# Nanobody mutations at a strand and loop surface of a GrpE homolog

This site on the GrpE protein homolog from Microbotryomycetes mixes exposed strand backbone, nonpolar side chains, a proline-containing loop and charges of both signs. A binder has to cover the nonpolar surface while offering partners to the polar groups that it shields from water. The binder here is a 123-residue nanobody.

Target sequence: MHAARSLARASRAIARPSPAILPRAAAAAVPCRPTFSPLRFYSAAPEAQQEPAAATAESAQNGAGAGPKDGKIEVDAGKVDELTKLLEEQKKIVAELKDARLRTLADFENLQKISTREKQQAKDFALQAFAKDLISEIDVLNLALRSIPAERLVSSSDHTPNSDLLGLHEGVKLTKRGIEKVLAKHGVVAFDPTGEQFDPNRHEALYQAPVPGKEPGSVLECQEIGYMIKDRLLRPAKVGVVLWTE

Starting nanobody sequence: QWQLVESGGGLVQAGGSLRLSCTASGFTVSTNIMGWYRQTAGNEREWVAFIARSGSTDYADSVKGRFTISRDNAKNTVYLQMNSLKPEDTAVYYCAAIRVGLMGSSEDPPTYWGQGTPVTVSS

The two are predicted to dock like this:
């Protein structure tokens, strides 16, 4: 018995503090919800409710009808023009900054989408590599099941099947089904195209044969079960095909 | 010279059983698709069962669950165990050896037939 448990704790060596931004998550019912049209996304971002600059623009008209002379109230037309020009310059700067902020927010959201997709793709690739190795071992279980002639598994006038053999055979079948169910939870699904039409996108033909009475181009037998992973082909089914006769 | 010799046919009561044998000479049964076919007078030969090179088997719907095909590679023999026989199963039963070919072959490999063994199921 190997009693070396000292290596089981190596995973704690990576402990580092969590980010301090967690409080945000409690209030966020929807992460960056994209109920956006492109227009709304660019102009209606969180800053769309700012309207303070509009009020200041209206006060700049005093200088046009400038009163006579009392220096307290007298508004110089040249100073009004200068202030109006400064106001327009500030409005332009504000518009440019709002536009730049909207583009930055859009870039951030796009980066988040890309990052999420790449993370998922990396997980899928790792699962795909492991599943590909594992399904070759499931093939061995299939070989074990096929090693017993079918007539040995049913009662007949010539013999009664051995109960230990039936139990072992059923146990291996249930084990294979259990492993396949676990794989299915992760998107890896087996398929056996026996009796279906040959599909070169999902099947690999090992041979063809002119079997009378069988539909030409159909799958005669499946020697190696095919597997899909999340709508992609993980492994083609290896099959024998009925020869096209005409 | 590929030859197939069927045996085991005969008369049997409905609900009875028979085991047909097909002994091959000149080739090995495990390297070919071996099949059983049957034919009634005036009709085409009907596929009954086959056993592929890997040992996989398949059956016509009319016999599924009642018939079992098997082979004994040491004796170079293919069997058809027929249980729960019905009068409809009355026919001449033929053993067939079907050669496989590579994908894209331009010519069909030949199929070899035995002489047939009659099976009669009385009601």
């Amino acid at each position: 018995m190997h009693a070396a448990r000292s290596l089981a704790r190596a995973s704690r060596a990576i402990a580092r503090p969590s980010p301090a931004i967690l409080p945000r998550a409690a209030a966020a019912a929807v992460p960056c919800r994209p109920t956006f049209s492109p227009l709304r996304f660019y102009s209606a971002a969180p800053e769309a409710q700012q309207e303070p600059a509009a009020a200041t623009a209206e006060s700049a008209q005093n200088g046009a009808g400038a009163g006579p002379k009392d220096g307290k109230i007298e508004v110089d037309a040249g100073k009004v023009d200068e202030l109006t020009k400064l106001l327009e310059e500030q409005k332009k700067i504000v518009a440019e900054l709002k536009d730049a902020r909207l583009r930055t927010l859009a870039d951030f959201e796009n980066l988040q989408k890309i990052s999420t997709r790449e993370k998922q793709q990396a997980k899928d690739f790792a699962l795909q590599a492991f599943a590909k190795d594992l399904i070759s071992e499931i093939d061995v279980l299939n070989l074990a099941l096929r090693s017993i002639p079918a007539e040995r598994l049913v009662s007949s006038s010539d013999h009664t099947p051995n109960s230990d053999l039936l139990g072992l055979h059923e146990g291996v079948k249930l084990t294979k089904r259990g492993i396949e169910k676990v794989l299915a939870k992760h998107g890896v699904v087996a398929f056996d195209p026996t009796g279906e039409q040959f599909d070169p996108n999902r099947h690999e033909a090992l041979y063809q044969a002119p079997v009378p009475g069988k539909e030409p181009g159909s799958v005669l037998e499946c020697q190696e079960i095919g597997y899909m992973i999340k709508d992609r082909l993980l492994r083609p089914a290896k099959v024998g095909v009925v020869l096209w006769t005409e | 010279q590929w030859q197939l010799v069927e045996s085991g046919g005969g008369l049997v009561q409905a609900g009875g059983s028979l085991r047909l044998s097909c002994t091959a000479s000149g080739f090995t049964v495990s390297t070919n698709i071996m099949g059983w076919y049957r034919q009634t007078a005036g009709n085409e030969r009907e596929w009954v069962a086959f056993i592929a090179r890997s040992g996989s088997t398949d059956y016509a719907d009319s016999v599924k669950g009642r018939f079992t095909i098997s082979r004994d590679n040491a004796k170079n023999t293919v069997y058809l165990q027929m249980n729960s026989l019905k009068p409809e199963d009355t026919a001449v039963y033929y053993c067939a050896a079907i050669r496989v070919g590579l994908m894209g072959s331009s010519e069909d490999p030949p199929t070899y037939w035995g002489q047939g063994t009659p099976v009669t199921v009385s009601s």

All structures and changes in binding are computed, and none has been checked by experiment. Numbering is sequential along each chain and follows no antibody scheme, so residues numbered above 200 belong to the target. Each step is compared with the baseline, the best design up to that point.

## Step 1: I33Y and S105H

The calculation strongly disfavors I33Y in CDR1 combined with S105H in CDR3. In the baseline, binder I33 rests against target Y207 and L220, while S105 only grazes Q208. The variant has no reliably modelled pose, so its contacts are unknown. Tyrosine may be too bulky at position 33, but the histidine could also be responsible.

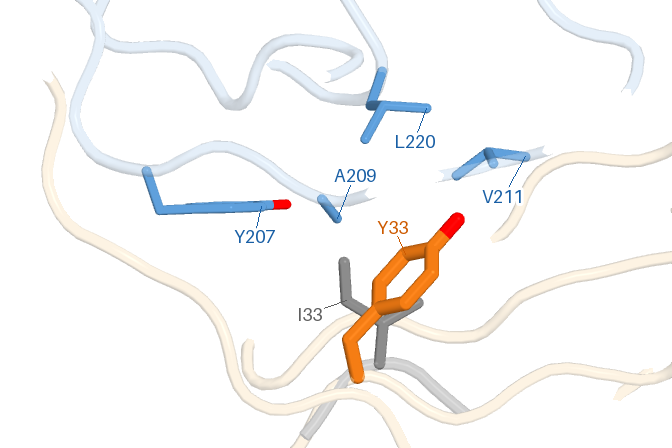
I33Y near target Y207, A209, V211 and L220, with the old side chain gray, the new one orange and target residues blue. Here and below, any dashes link polar atoms that lie close in one sampled model; the text counts only contacts that most of the models share.

## Step 2: S56E and M103H

S56E in CDR2 with M103H in CDR3 is strongly disfavored. Binder S56 lies at the edge of target E221, and M103 lies along A205, Y207 and Q208. The variant cannot be placed with confidence. Plausibly, glutamate repels E221, or the rigid, polar histidine fits the strand less well than flexible methionine.

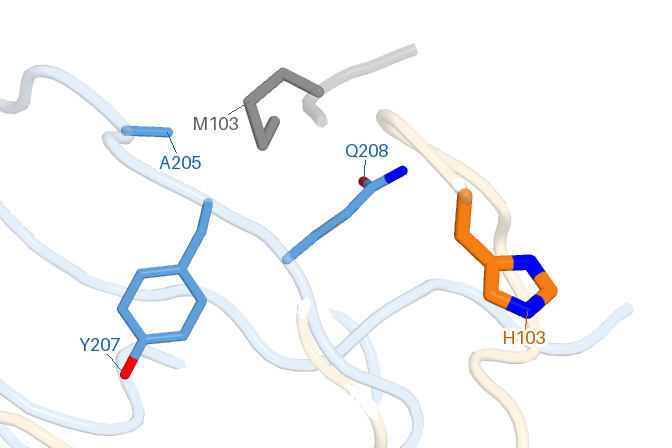
M103H, superimposed on the baseline pose, with target A205, Y207 and Q208.

## Step 3: S56K and M103L

The pair S56K and M103L is disfavored by the calculation. Lysine could in principle complement target E221, and leucine keeps position 103 nonpolar, yet no dependable pose results. A branched side chain may follow the target strand less easily than methionine, although the two mutations are not separated.

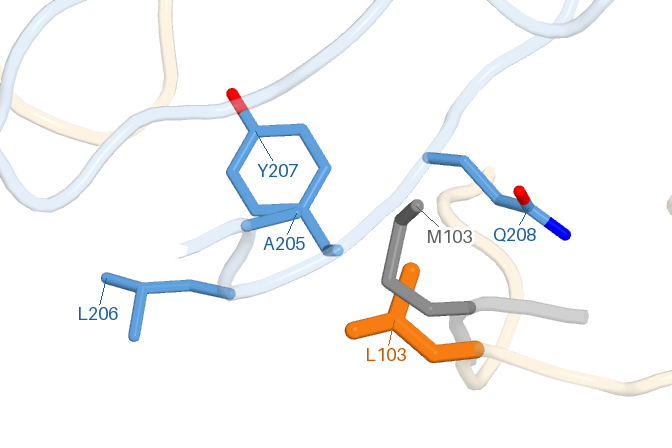
M103L with target A205, L206, Y207 and Q208.

## Step 4: S54D and D108G

Combining S54D in CDR2 with D108G in CDR3 is heavily disfavored. Binder S54 hydrogen-bonds to target E221 and D108 contacts L243, but the variant's placement is uncertain. Aspartate would replace a hydrogen-bond donor with a like charge beside E221, while glycine would remove a side-chain contact and could loosen CDR3.

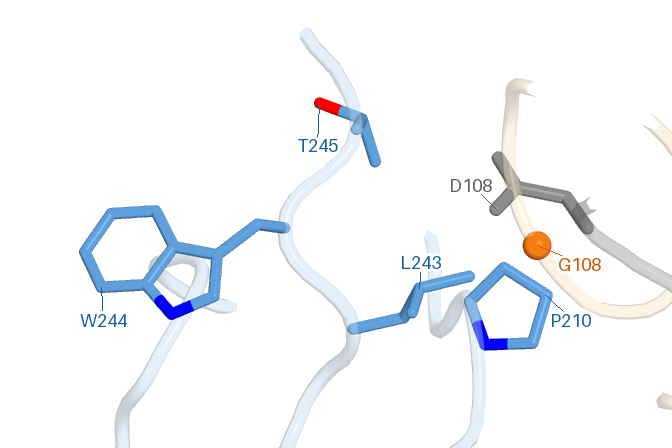
D108G, superimposed on the baseline pose, with target P210, L243, W244 and T245.

## Step 5: I98L and L102W

The CDR3 mutations I98L and L102W are together disfavored by a wide margin. Binder I98 sits against target P210 and V211, and L102 hydrogen-bonds through its backbone to Q208. With no trustworthy pose for the variant, altered branching at 98 and the bulk of tryptophan at 102 both remain possible causes.

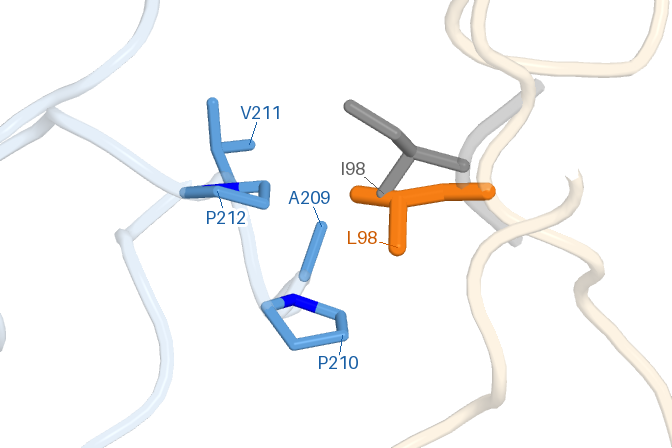
I98L, superimposed on the baseline pose, with target A209, P210, V211 and P212.

## Step 6: V100N and L102R

The calculation strongly disfavors V100N with L102R, both in CDR3. Binder V100 contacts target Y207, close to the backbone bond between L102 and Q208. The new contacts cannot be assigned, but both replacements are polar and may be costly to remove from water. The starting design remains the baseline.

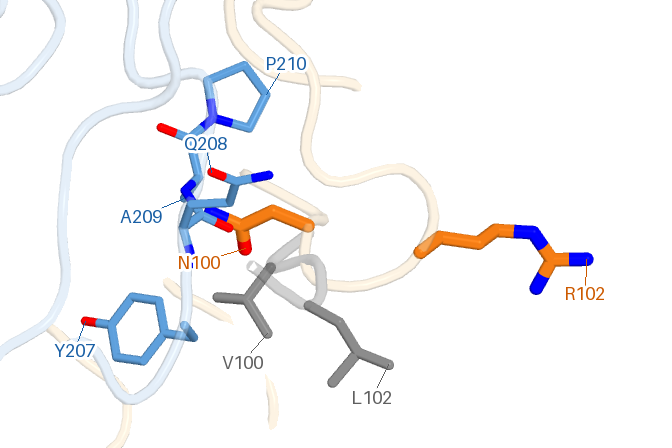
V100N and L102R, superimposed on the baseline pose, with target Y207, Q208, A209 and P210.

## Step 7: I33V and G101Q

I33V in CDR1 with G101Q in CDR3 is favored, and both enter the baseline. The smaller V33 keeps its contact with target L220 but gives up Y207, and Q101 retains the backbone-to-backbone hydrogen bond with Q208. Elsewhere, binder R53 now meets Y207, R53 and S54 gain backbone hydrogen bonds to E221, and D108 leaves L243. Valine may let CDR2 settle closer, though this step alone cannot credit either mutation.

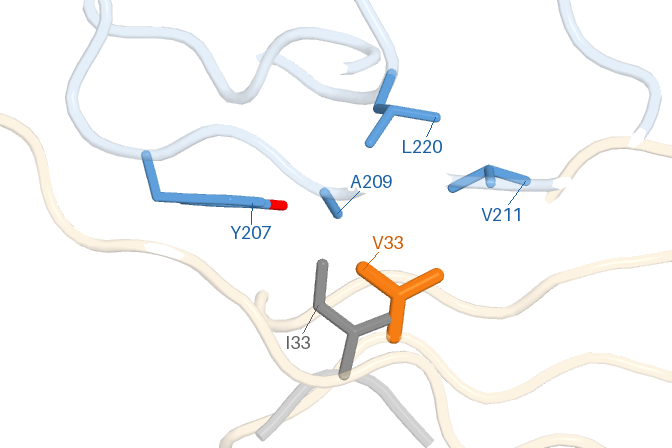
I33V with target Y207, A209, V211 and L220.

## Step 8: I98R

On its own, I98R is strongly disfavored. In the current baseline, binder I98 touches target A209, P210, V211 and P212, an entirely nonpolar run of side chains. Arginine yields no reliable pose, probably because this patch suits neither its length nor its charge. Isoleucine is retained.

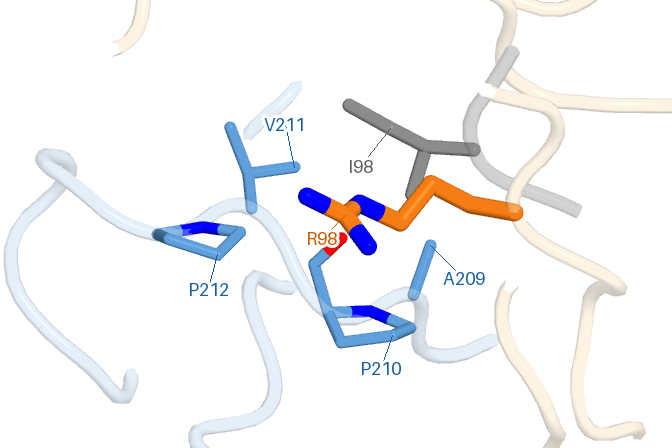
I98R with target A209, P210, V211 and P212.

## Step 9: T111V

The calculation favors T111V in CDR3, which is carried forward. Binder T111 only brushes target P210, whereas V111 packs against P212. Exchanging a hydroxyl for a methyl group preserves shape and likely suits the proline rings better. Binder S56 also gains a hydrogen bond to E221 and P110 a contact with P210, while M103 loses its packing with A205 and L206 and its backbone bond to L206.

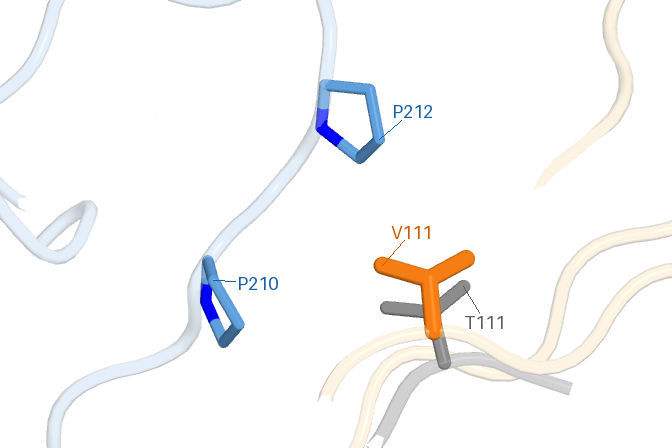
T111V with target P210 and P212.

## Step 10: L102V

L102V is essentially neutral in the calculation, and the baseline stands. Binder L102 now leans on target Y207, while the shorter valine makes no persistent target contact. That packing therefore seems to add little to predicted binding.

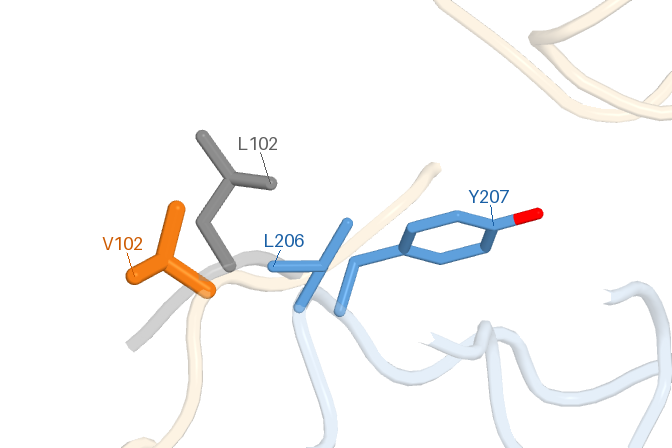
L102V with target L206 and Y207.

## Step 11: L102M

L102M is neither favored nor disfavored, so leucine stays. Methionine trades the packing against target Y207 for glancing contact with L206 and Y207. Together with the valine result, this suggests that position 102 tolerates various nonpolar side chains of moderate size.

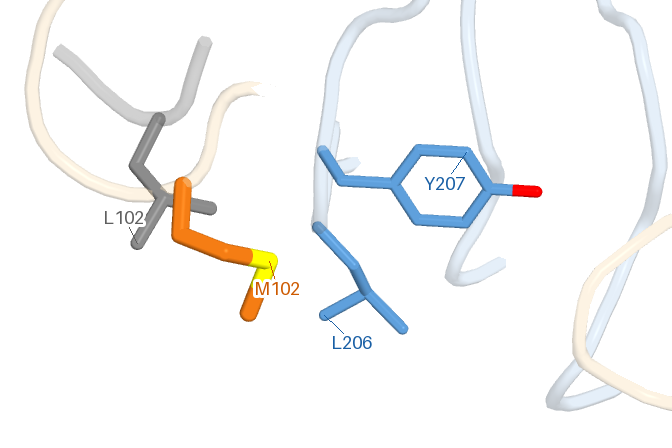
L102M with target L206 and Y207.

## Step 12: P110G

P110G in CDR3 is favored by the calculation and joins the baseline. Binder P110 rests on target P210, which glycine scarcely reaches, so the local contact does not explain the gain. Further along the loop, however, M103 recovers its packing with A205 and L206 and its backbone bond to L206. Removing the proline constraint may let CDR3 pair with the target strand while V111 stays engaged.

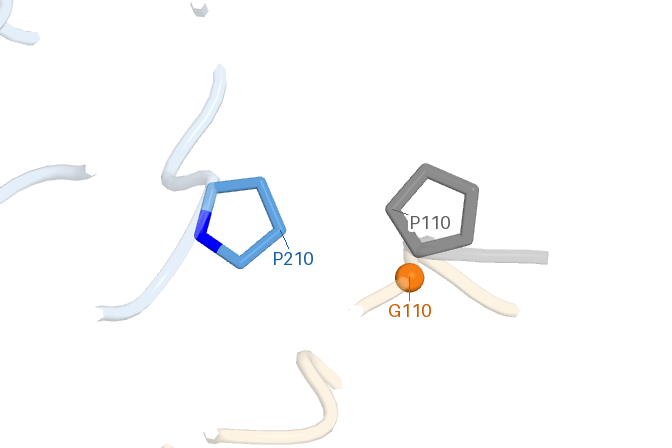
P110G with target P210.

## Step 13: Q101G

The reversion Q101G leaves predicted binding about the same, and glutamine is kept. Either residue forms the backbone-to-backbone bond with target Q208, although the variant loses the bond from binder S56 to E221. The glutamine side chain appears dispensable in this background, which points indirectly to I33V as the useful mutation in step 7.

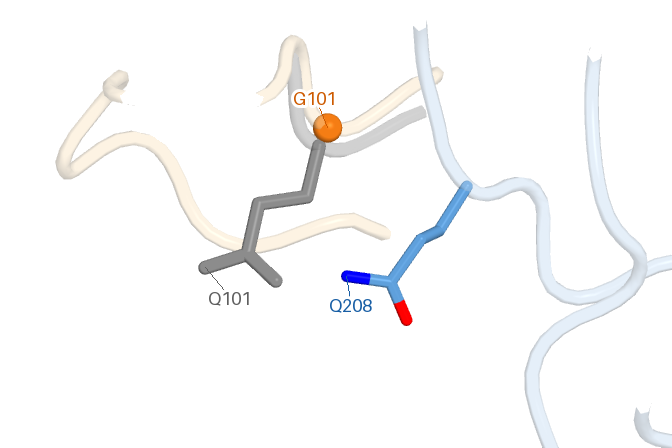
Q101G with target Q208.

## Step 14: F50Y

The calculation shows no clear preference for F50Y in CDR2, and it is not adopted. Both rings contact target K214 and L220. The tyrosine hydroxyl adds a hydrogen bond to the L220 backbone, but binder V33 loses its contact with L220, and the two effects may cancel.

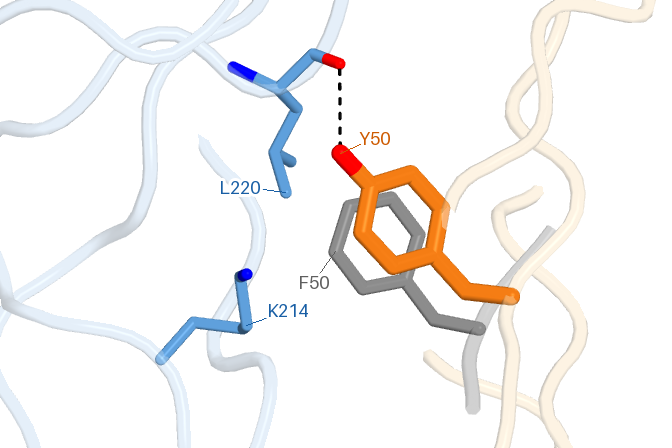
F50Y with target K214 and L220.

## The design with I33V, G101Q, P110G and T111V

The best design carries these four mutations and is strongly favored over the start by the calculation. Its interface is predicted with moderate confidence.

Final nanobody sequence: QWQLVESGGGLVQAGGSLRLSCTASGFTVSTNVMGWYRQTAGNEREWVAFIARSGSTDYADSVKGRFTISRDNAKNTVYLQMNSLKPEDTAVYYCAAIRVQLMGSSEDPGVYWGQGTPVTVSS

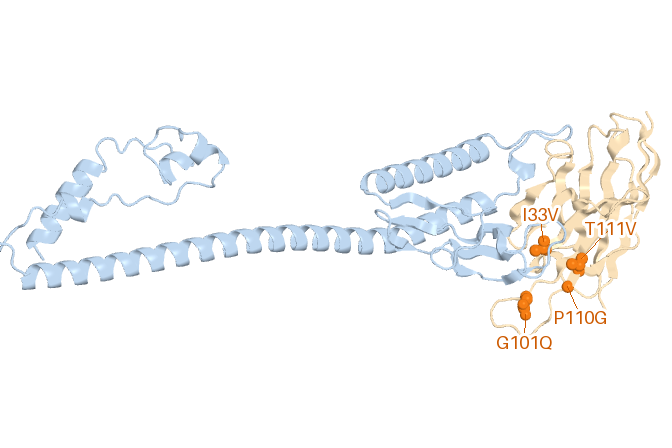
The final complex, with the target pale blue, the binder pale orange and side chains that differ from the start as orange spheres.

The predictions favor nonpolar cover for target A209 to P212, supplied by binder I98, V100, P109, V111 and W113, with framework Y37 bonding to the P212 backbone. Along the adjoining strand, the backbones of binder residues 101 and 103 pair with Q208 and L206, apparently helped by glycine at 110. Methionine remains the best supported choice at 103, whereas the side chains at 101 and 102 allow some variation.

Beside target Y207 and L220, the predictions favor a compact valine at 33 and accept either phenylalanine or tyrosine at 50. Target E221 takes hydrogen bonds from binder R53, S54 and S56, while K214 lies against W47 and F50 and forms a salt bridge with D58.

The clearest thing to avoid is arginine at 98. Acidic residues facing E221, large aromatics at 33 or 102, polar replacements at 100, 102 or 103, lysine at 56 and leucine at 98 or 103 also warrant caution, though the calculation disfavors each only in combination with a second mutation.